The target is PaaI, an acyl-coenzyme A thioesterase from Thermodesulfobacteriota, or possibly one domain of it. The binding site comprises an exposed β-strand edge, the helix beside it and nearby loops. The binder is a 67-residue miniprotein. Every structure, gain, loss or lack of change described here is a computational estimate, not a measurement.

Target sequence: MAKDMFESLKEEIKKEPYANHMGIRLRDIGPGYAVMETRYSEKMTNFNGLVHGGAIFSLIDEAFSAASNSHGTVAVALNLNVTFLASPAINSLLVVEAKEQSRSRRIATYNIEVVQRDENGDRKIASCQAVVYRKDQRLEFLEEGTT

Starting binder: GITATLTVERDKKGIITANLQFDADDDDLDTPKAVKLAAEMKRAFAEAMAELSGDLTKITVTMTVDN

This is the structural model for those sequences.
């Protein structure tokens, strides 16, 4: 069950058009946990003429959604608090990690960190704390049946 | 219904913070409305980020989906 669920989740993430367009790639996923990365390019700063903050938020959202969905049931965001700490350098590698901090039947909390990573170490770009409401409803793509 | 409130602020150093809060009446959090509202707030986030400029340093957006 767990292996099948994570393989299904990986496949669903690979299908996502926005993540593919932005070059966001899944590096790791597990119970309450996801790591994604992307190369930060001028393309992201000029996408639809929007500022780089939108691209950073999208990276946060992708990792947070993967981590909160990792238990196989629907999670609905209740609160996100994002701090944009620094502007990343063009063509740098961005790595985002979403990590569950606590989980009860109805509430789970997550810490999400975005860093610029190179051979000299990590530079903090953004941080986010998030809270979800957990439902009993299974994720739709996990309910896709076989006979 | 469900209400979402987005606040985006920029300080003098250019550091941006954003808070997205969802509130529901009568435990309405289990509805598809919350999912729709979250999608709308993502668009509002992008627009708010683009509109912070000059003397405009704080934007608040509130949206409600009624029952």
């Amino acid at each position: 069950m767990a292996k099948d669920m994570f393989e299904s989740l990986k496949e669903e993430i690979k299908k996502e058009p926005y993540a593919n367009h932005m070059g966001i790639r899944l590096r790791d996923i597990g119970p309450g946990y996801a790591v994604m990365e992307t190369r930060y390019s001028e393309k992201m700063t000029n996408f639809n003429g929007l500022v780089h903050g939108g691209a950073i938020f999208s990276l946060i959202d992708e990792a947070f959604s993967a981590a909160s969905n990792s238990h196989g049931t629907v999670a609905v965001a209740l609160n996100l608090n994002v701090t944009f700490l620094a502007s990343p350098a063009i063509n740098s590698l961005l790595v985002v990690e979403a990590k569950e901090q606590s989980r009860s039947r109805r509430i789970a909390t997550y810490n999400i960190e975005v860093v610029q990573r190179d051979e000299n170490g990590d530079r903090k770009i953004a941080s986010c704390q998030a809270v979800v409401y957990r439902k009993d409803q299974r994720l739709e793509f996990l309910e896709e049946g076989t006979t | 219904g469900i209400t979402a409130t987005l606040t985006v602020e920029r300080d003098k150093k250019g550091i941006i913070t954003a808070n997205l809060q969802f509130d529901a009446d009568d435990d309405d959090l289990d509805t598809p409305k919350a999912v729709k509202l979250a999608a709308e707030m993502k668009r509002a986030f992008a627009e708010a980020m683009a509109e912070l400029s000059g003397d405009l340093t704080k934007i608040t957006v509130t949206m409600t989906v009624d029952n």

The binder's second strand pairs with the target's edge, through backbone hydrogen bonds from binder residues 16, 18, 20 and 22 to target Phe84, Val82, Leu80 and Leu78, respectively. Its first helix meets target Tyr133. From its second helix, Lys42 forms a salt bridge with target Asp61, Phe45 touches target Phe57 and Phe84, and Met49 covers target Gly53.

Each trial edits the parent, the best binder so far. Target residues are labelled as such, and all others are the binder's.

## Trial 1: A lysine and three leucines

Ile15Lys, Ala18Leu, Phe45Leu and Met49Leu are together computed to be unfavorable. Lys15 leans on target Thr83, and Leu18 reaches target Phe57 and Val82. In the helix, Leu45 keeps target Phe57 but loses target Phe84, while Leu49 still covers target Gly53. The new contacts bring no net benefit, and the starting design remains the parent.

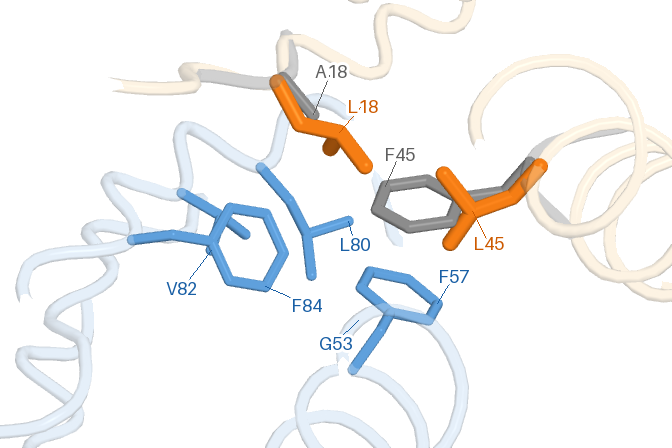
Ala18Leu and Phe45Leu near target Phe57, Val82 and Phe84, with old side chains gray, new ones orange and target residues blue. Dashes in these pictures mark polar contacts in a single prediction; the text counts only contacts that most of the models share.

## Trial 2: Positions 4, 19, 31 and 45

With Ala4Ile, Asn19Thr, Thr31Asp and Phe45Met, predicted affinity is lower. Thr19 gains a hydrogen bond to target Asn81, but Met45 gives up target Phe84, and target Leu80 now touches Lys42 instead of Leu20. Positions 4 and 31 have little or no target contact. No single cause stands out, and the parent is unchanged.

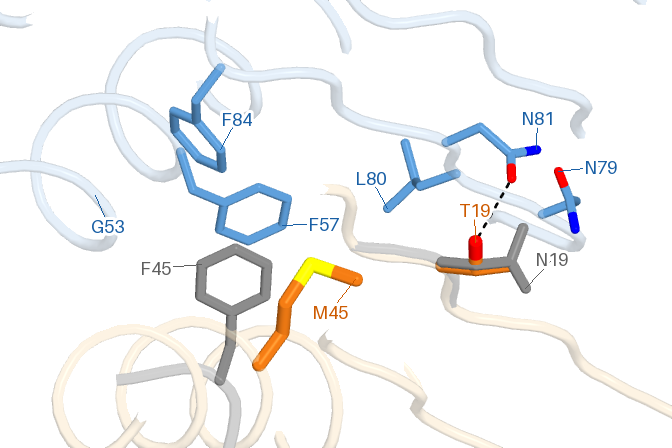
Phe45Met and Asn19Thr with target Phe57, Asn81 and Phe84.

## Trial 3: Isoleucine and glycine

The pair Leu20Ile and Met49Gly lowers predicted affinity. Ile20 preserves the strand pairing, though its side chain meets target Phe57 instead of Leu80. Gly49 has no side chain to cover target Gly53, and glycine tends to destabilize helices, so it is a plausible source of the loss. Neither edit is kept.

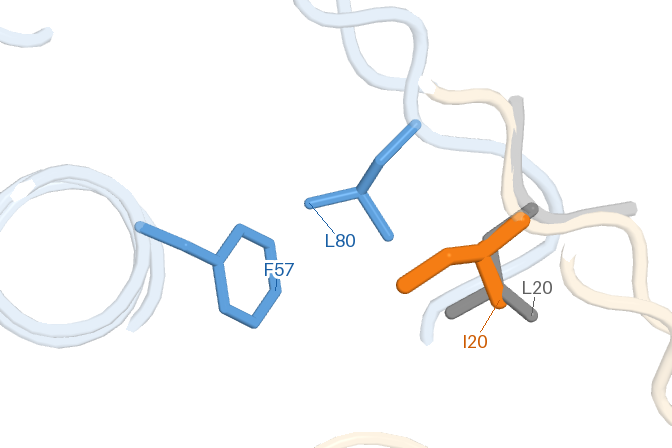
Leu20Ile beside target Phe57 and Leu80.

## Trial 4: The strand and both helices

Thr17Leu, Gln21Tyr, Leu29Ile and Ala46Val are computed to be unfavorable as a set. Leu17 retains target Thr83, but Tyr21 lacks the glutamine's hydrogen bond to target Asn79. Ile29 loses target Leu78, keeps target Tyr133 and gains a backbone hydrogen bond to target Lys135. Val46 adds contact with target Leu50, apparently without repaying the losses. The parent stands.

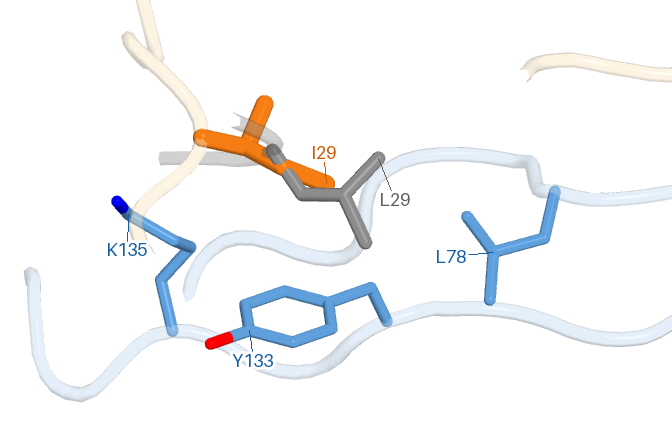
Leu29Ile among target Leu78, Tyr133 and Lys135.

## Trial 5: Leucines at 16 and 34

Predicted affinity is lower for Ile16Leu with Ala34Leu. Leu16 engages target Phe84 just as isoleucine does, and helix position 34 loses only a faint contact with target Val76. The contacts do not explain this result. Both edits are dropped.

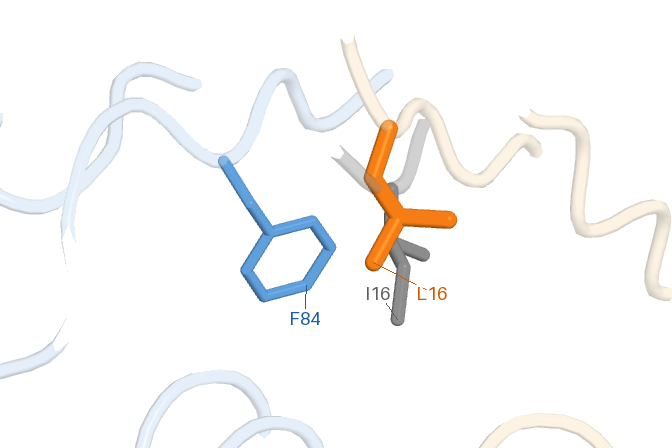
Ile16Leu next to target Phe84.

## Trial 6: Two strand side chains

Combining Ala18Val with Leu20Tyr is computed to be unfavorable. The strand pairing survives, Val18 adds contact with target Phe84, and Tyr20 still touches target Leu80, although Gln21 loses its packing against target Asn79. The larger side chains may fit awkwardly on this face of the strand. The parent is retained.

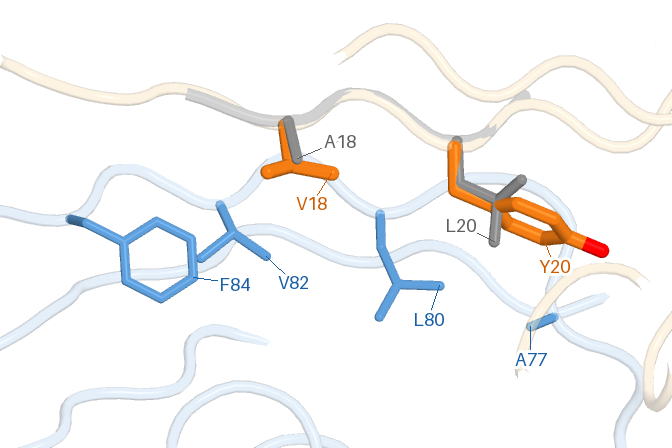
Leu20Tyr and Ala18Val with target Leu80, Val82 and Phe84.

## Trial 7: Tyrosine and serine

Ala18Tyr with Phe45Ser gives much lower predicted affinity. The variant cannot be placed reliably on the target, so its contacts are unknown. A ring at 18 may crowd the paired strands, while serine removes a nonpolar partner for target Phe57. The pair is discarded.

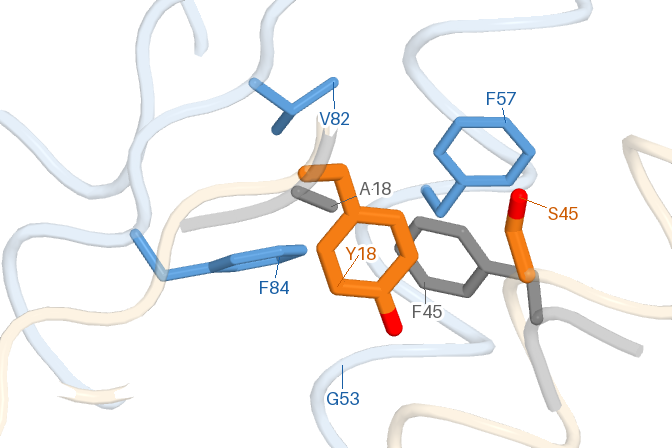
Ala18Tyr and Phe45Ser with target Phe57, Val82 and Phe84.

## Trial 8: Positions 16, 26, 45 and 46

Ile16Val, Asp26Glu, Phe45Val and Ala46Pro are together computed to be favorable. Val16 preserves the contacts with target Phe84. Whereas Asp26 has no lasting contact, the longer Glu26 lies against target Tyr133 and hydrogen bonds to it. Val45 keeps target Phe57 but loses target Phe84, so that loss is compatible with improvement. Pro46 settles against target Gly54, where the absence of a side chain allows close approach. Credit cannot be divided among the edits, and all four enter the new parent.

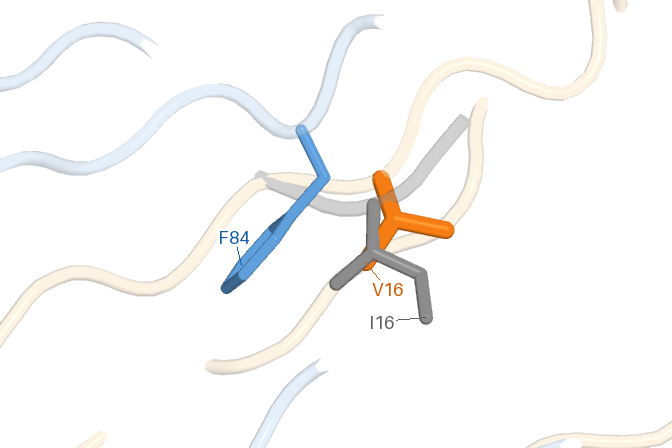
Ile16Val beside target Phe84.

## Trial 9: Two tryptophans

Val16Trp and Val45Trp lower predicted affinity sharply. The rings still touch target Phe84 and Phe57, respectively, but Pro46 leaves target Gly54 and Leu20 loses its backbone hydrogen bond to target Asn79. Their bulk may prevent the binder from seating closely. The valines stay.

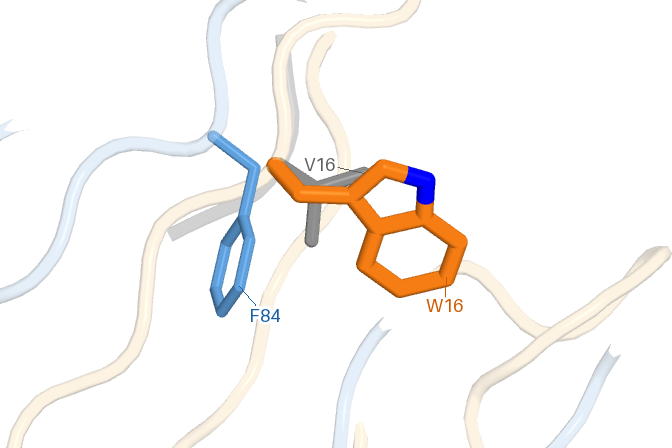
Val16Trp next to target Phe84.

## Trial 10: Positions 16, 29, 46 and 49

The set Val16Leu, Leu29Val, Pro46His and Met49Trp is computed to be strongly unfavorable. Leu16 and Trp49 keep their predecessors' partners, and His46 touches target His52 instead of Gly54. The shorter Val29 loses target Tyr133 and Lys135 and only grazes target Val76. Poorer fit at both helices may contribute, and nothing is carried forward.

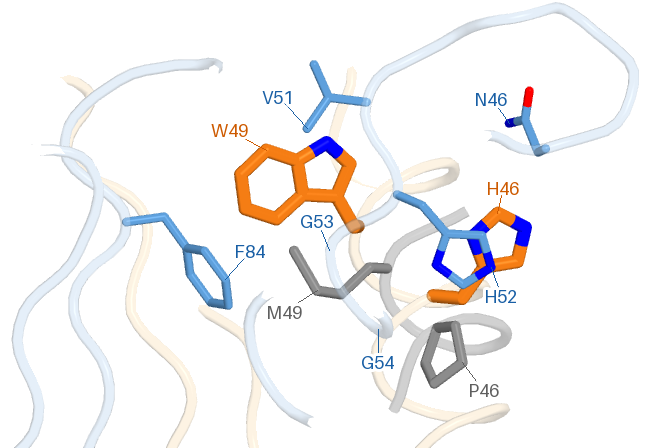
Met49Trp and Pro46His near target His52, Gly53, Gly54 and Phe84.

## Trial 11: Isoleucine and aspartate

With Leu29Ile and Val45Asp, predicted affinity is lower. Ile29 keeps target Val76 but loses target Tyr133 and Lys135. Asp45 leaves target Phe57, as might be expected of a charge beside a nonpolar ring. The binder shifts, gaining a salt bridge from Asp30 to target Lys135 but pulling Pro46 and Met49 off target Gly54 and Gly53. The parent is unchanged.

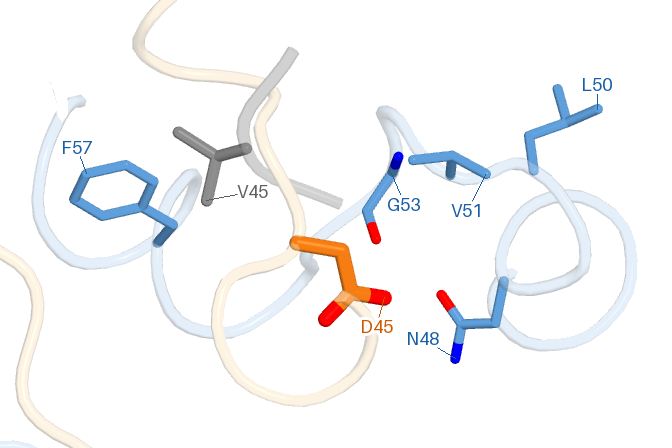
Val45Asp near target Leu50, Val51, Gly53 and Phe57.

## Trial 12: Position 16 and the second helix

Val16Ile, Lys42His, Val45Phe and Pro46Gly are computed to be unfavorable. Ile16 maintains contact with target Phe84. His42 hydrogen bonds to target Ser58 but, being shorter than lysine and mostly neutral, loses the salt bridge to target Asp61. Phe45 meets target Gly53 and Phe84 instead of Phe57, and Gly46 only brushes target Gly54. The lost charge pair is one possible cause. The set is not kept.

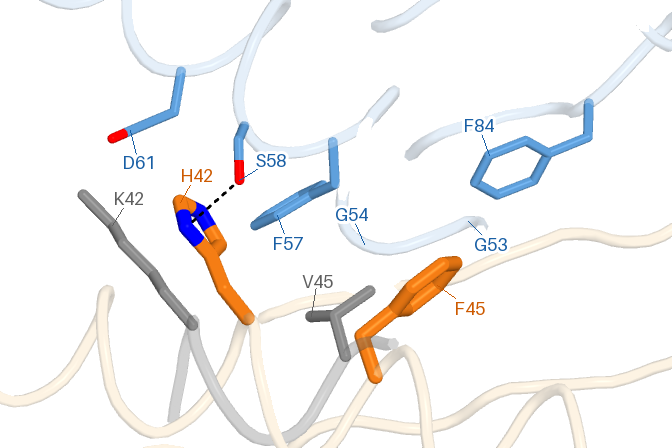
Lys42His and Val45Phe with target Phe57, Ser58, Asp61 and Phe84.

## Trial 13: Lysine and tyrosine

Predicted affinity is far lower with Ala18Lys and Phe22Tyr. No dependable binding arrangement emerges. Lys18 would bring a long, charged side chain toward nonpolar target residues such as Val82, and Tyr22 would add a hydroxyl near target Leu78. Either could disturb the strand pairing, and both are dropped.

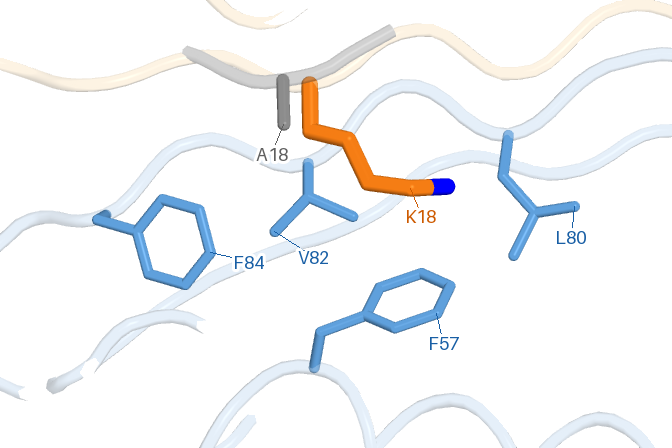
Ala18Lys among target Phe57, Leu80, Val82 and Phe84.

## Trial 14: Glutamate and threonine

Leu20Glu with Pro46Thr is computed to be highly unfavorable. The binder's placement is again uncertain. Burying a carboxylate near target Phe57 and Leu80 would probably be costly, and threonine may fit target Gly54 less well than proline. The parent stands.

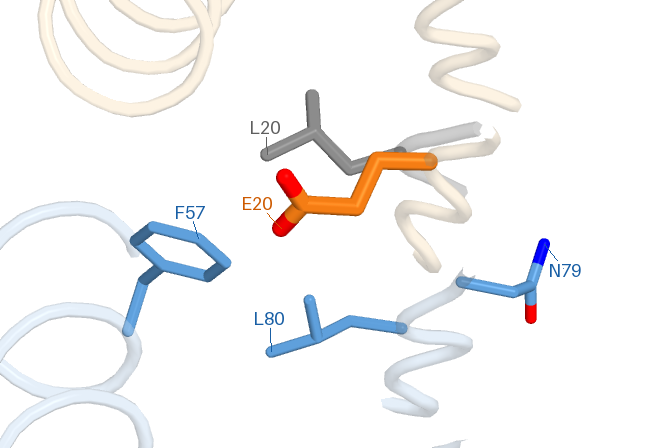
Leu20Glu, overlaid on the parent's pose, with target Phe57, Asn79 and Leu80.

## Trial 15: Positions 20 and 31

Leu20Ile and Thr31Ser raise predicted affinity. Ile20, whose β-branched shape suits a strand, keeps the backbone bonds and makes a side-chain contact with target Leu80 that the parent lacks. In the loop, Ser31 gains a backbone hydrogen bond to target Lys135, while Asp30 now touches and hydrogen bonds to target Tyr133. Leu20Ile also appears in trial 3, so that loss may reflect Met49Gly or the different parent. Both edits are carried forward.

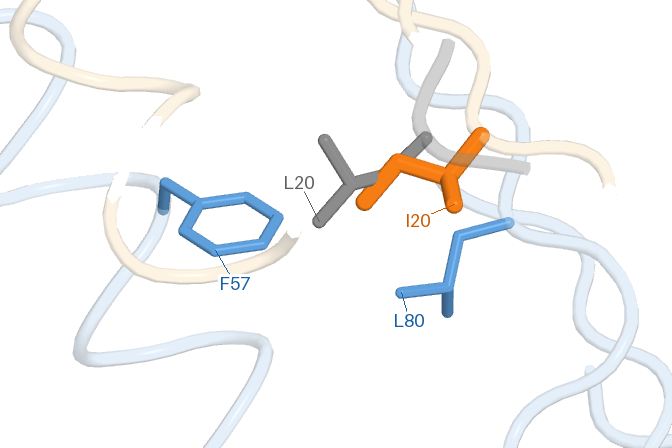
Leu20Ile with target Phe57 and Leu80.

## Trial 16: Redistributing charge

Gln21Asp, Glu26Gln, Asp30Thr and Pro46Lys give much lower predicted affinity. Asp21 still hydrogen bonds to target Asn79. Neutral Gln26, however, loses the parent's salt bridge to target Arg106 and hydrogen bond to target Tyr133. Thr30 exchanges target Tyr133 and Lys135 for Val74, and Lys46 moves from target Gly54 to Phe47. The binder shifts, and Leu29 loses target Leu78 and Tyr133, suggesting that the acidic pair helps position the first helix. The edits are discarded.

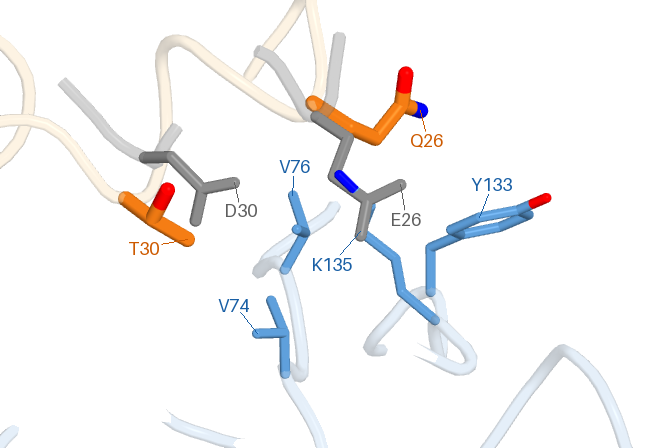
Asp30Thr and Glu26Gln near target Val74, Tyr133 and Lys135, with the parent overlaid on the variant's pose.

## Trial 17: Positions 22 and 56

Phe22Leu with Leu56Lys is computed to be strongly favorable. Leu22 keeps both backbone and side-chain contact with target Leu78, loop position 56 has no lasting target contact before or after, and Gln21 loses some packing against target Asn79. The contacts do not account for the gain. Leucine may fit more easily, or lysine may suit the binder's own surface. Both edits are kept.

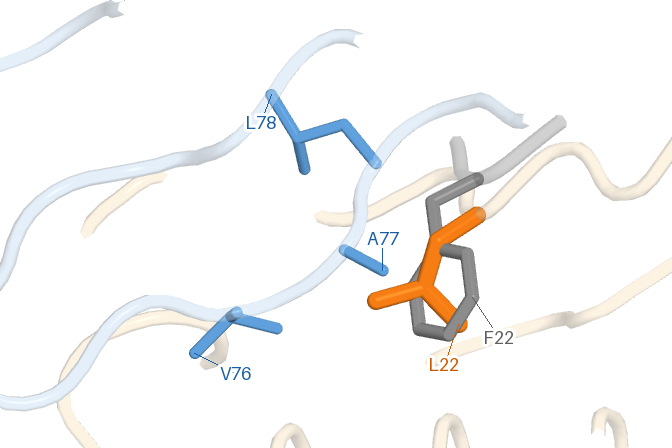
Phe22Leu beside target Val76, Ala77 and Leu78.

## What the predictions favor

The design from trial 17 is the best overall, with a confidently modelled interface and much higher predicted affinity than the start.

Final binder: GITATLTVERDKKGIVTANIQLDADEDDLDSPKAVKLAAEMKRAVPEAMAELSGDKTKITVTMTVDN

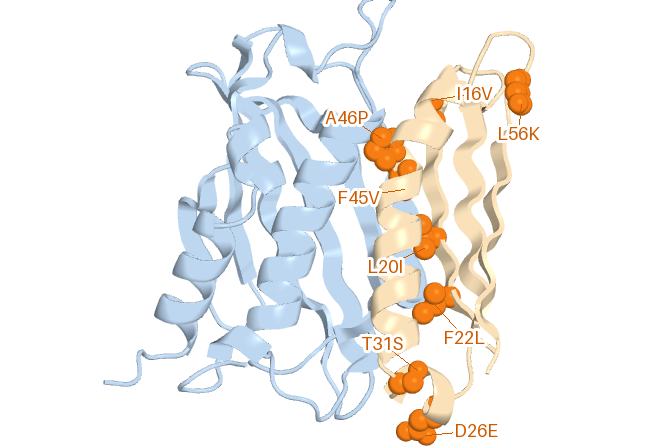
The final complex, with the target pale blue, the binder pale orange and side chains that differ from the start as orange spheres.

Because edits always come in groups, preferences at single positions are inferences. The predictions favor a strand paired with target Leu78 through Phe84, carrying modest nonpolar side chains: Val16, Ala18, Ile20 and Leu22. Gln21 adds a hydrogen bond to target Asn79.

Around target Arg106, Tyr133 and Lys135, they favor acidic Glu26 and Asp30, nonpolar Leu29 and a backbone hydrogen bond from Ser31. Along the target's helix, they favor positively charged Lys42 opposite target Asp61, compact Val45 and Pro46 against target Phe57 and Gly54, and flexible Met49 over target Gly53 and Phe84.

The changes to avoid, judging by the predicted losses, are enlargement of Ala18, charges at 18, 20 or 45, tryptophan at 16, 45 or 49, β-branching at 29, glycine at 46 or 49, and removal of the charges at 26, 30 and 42.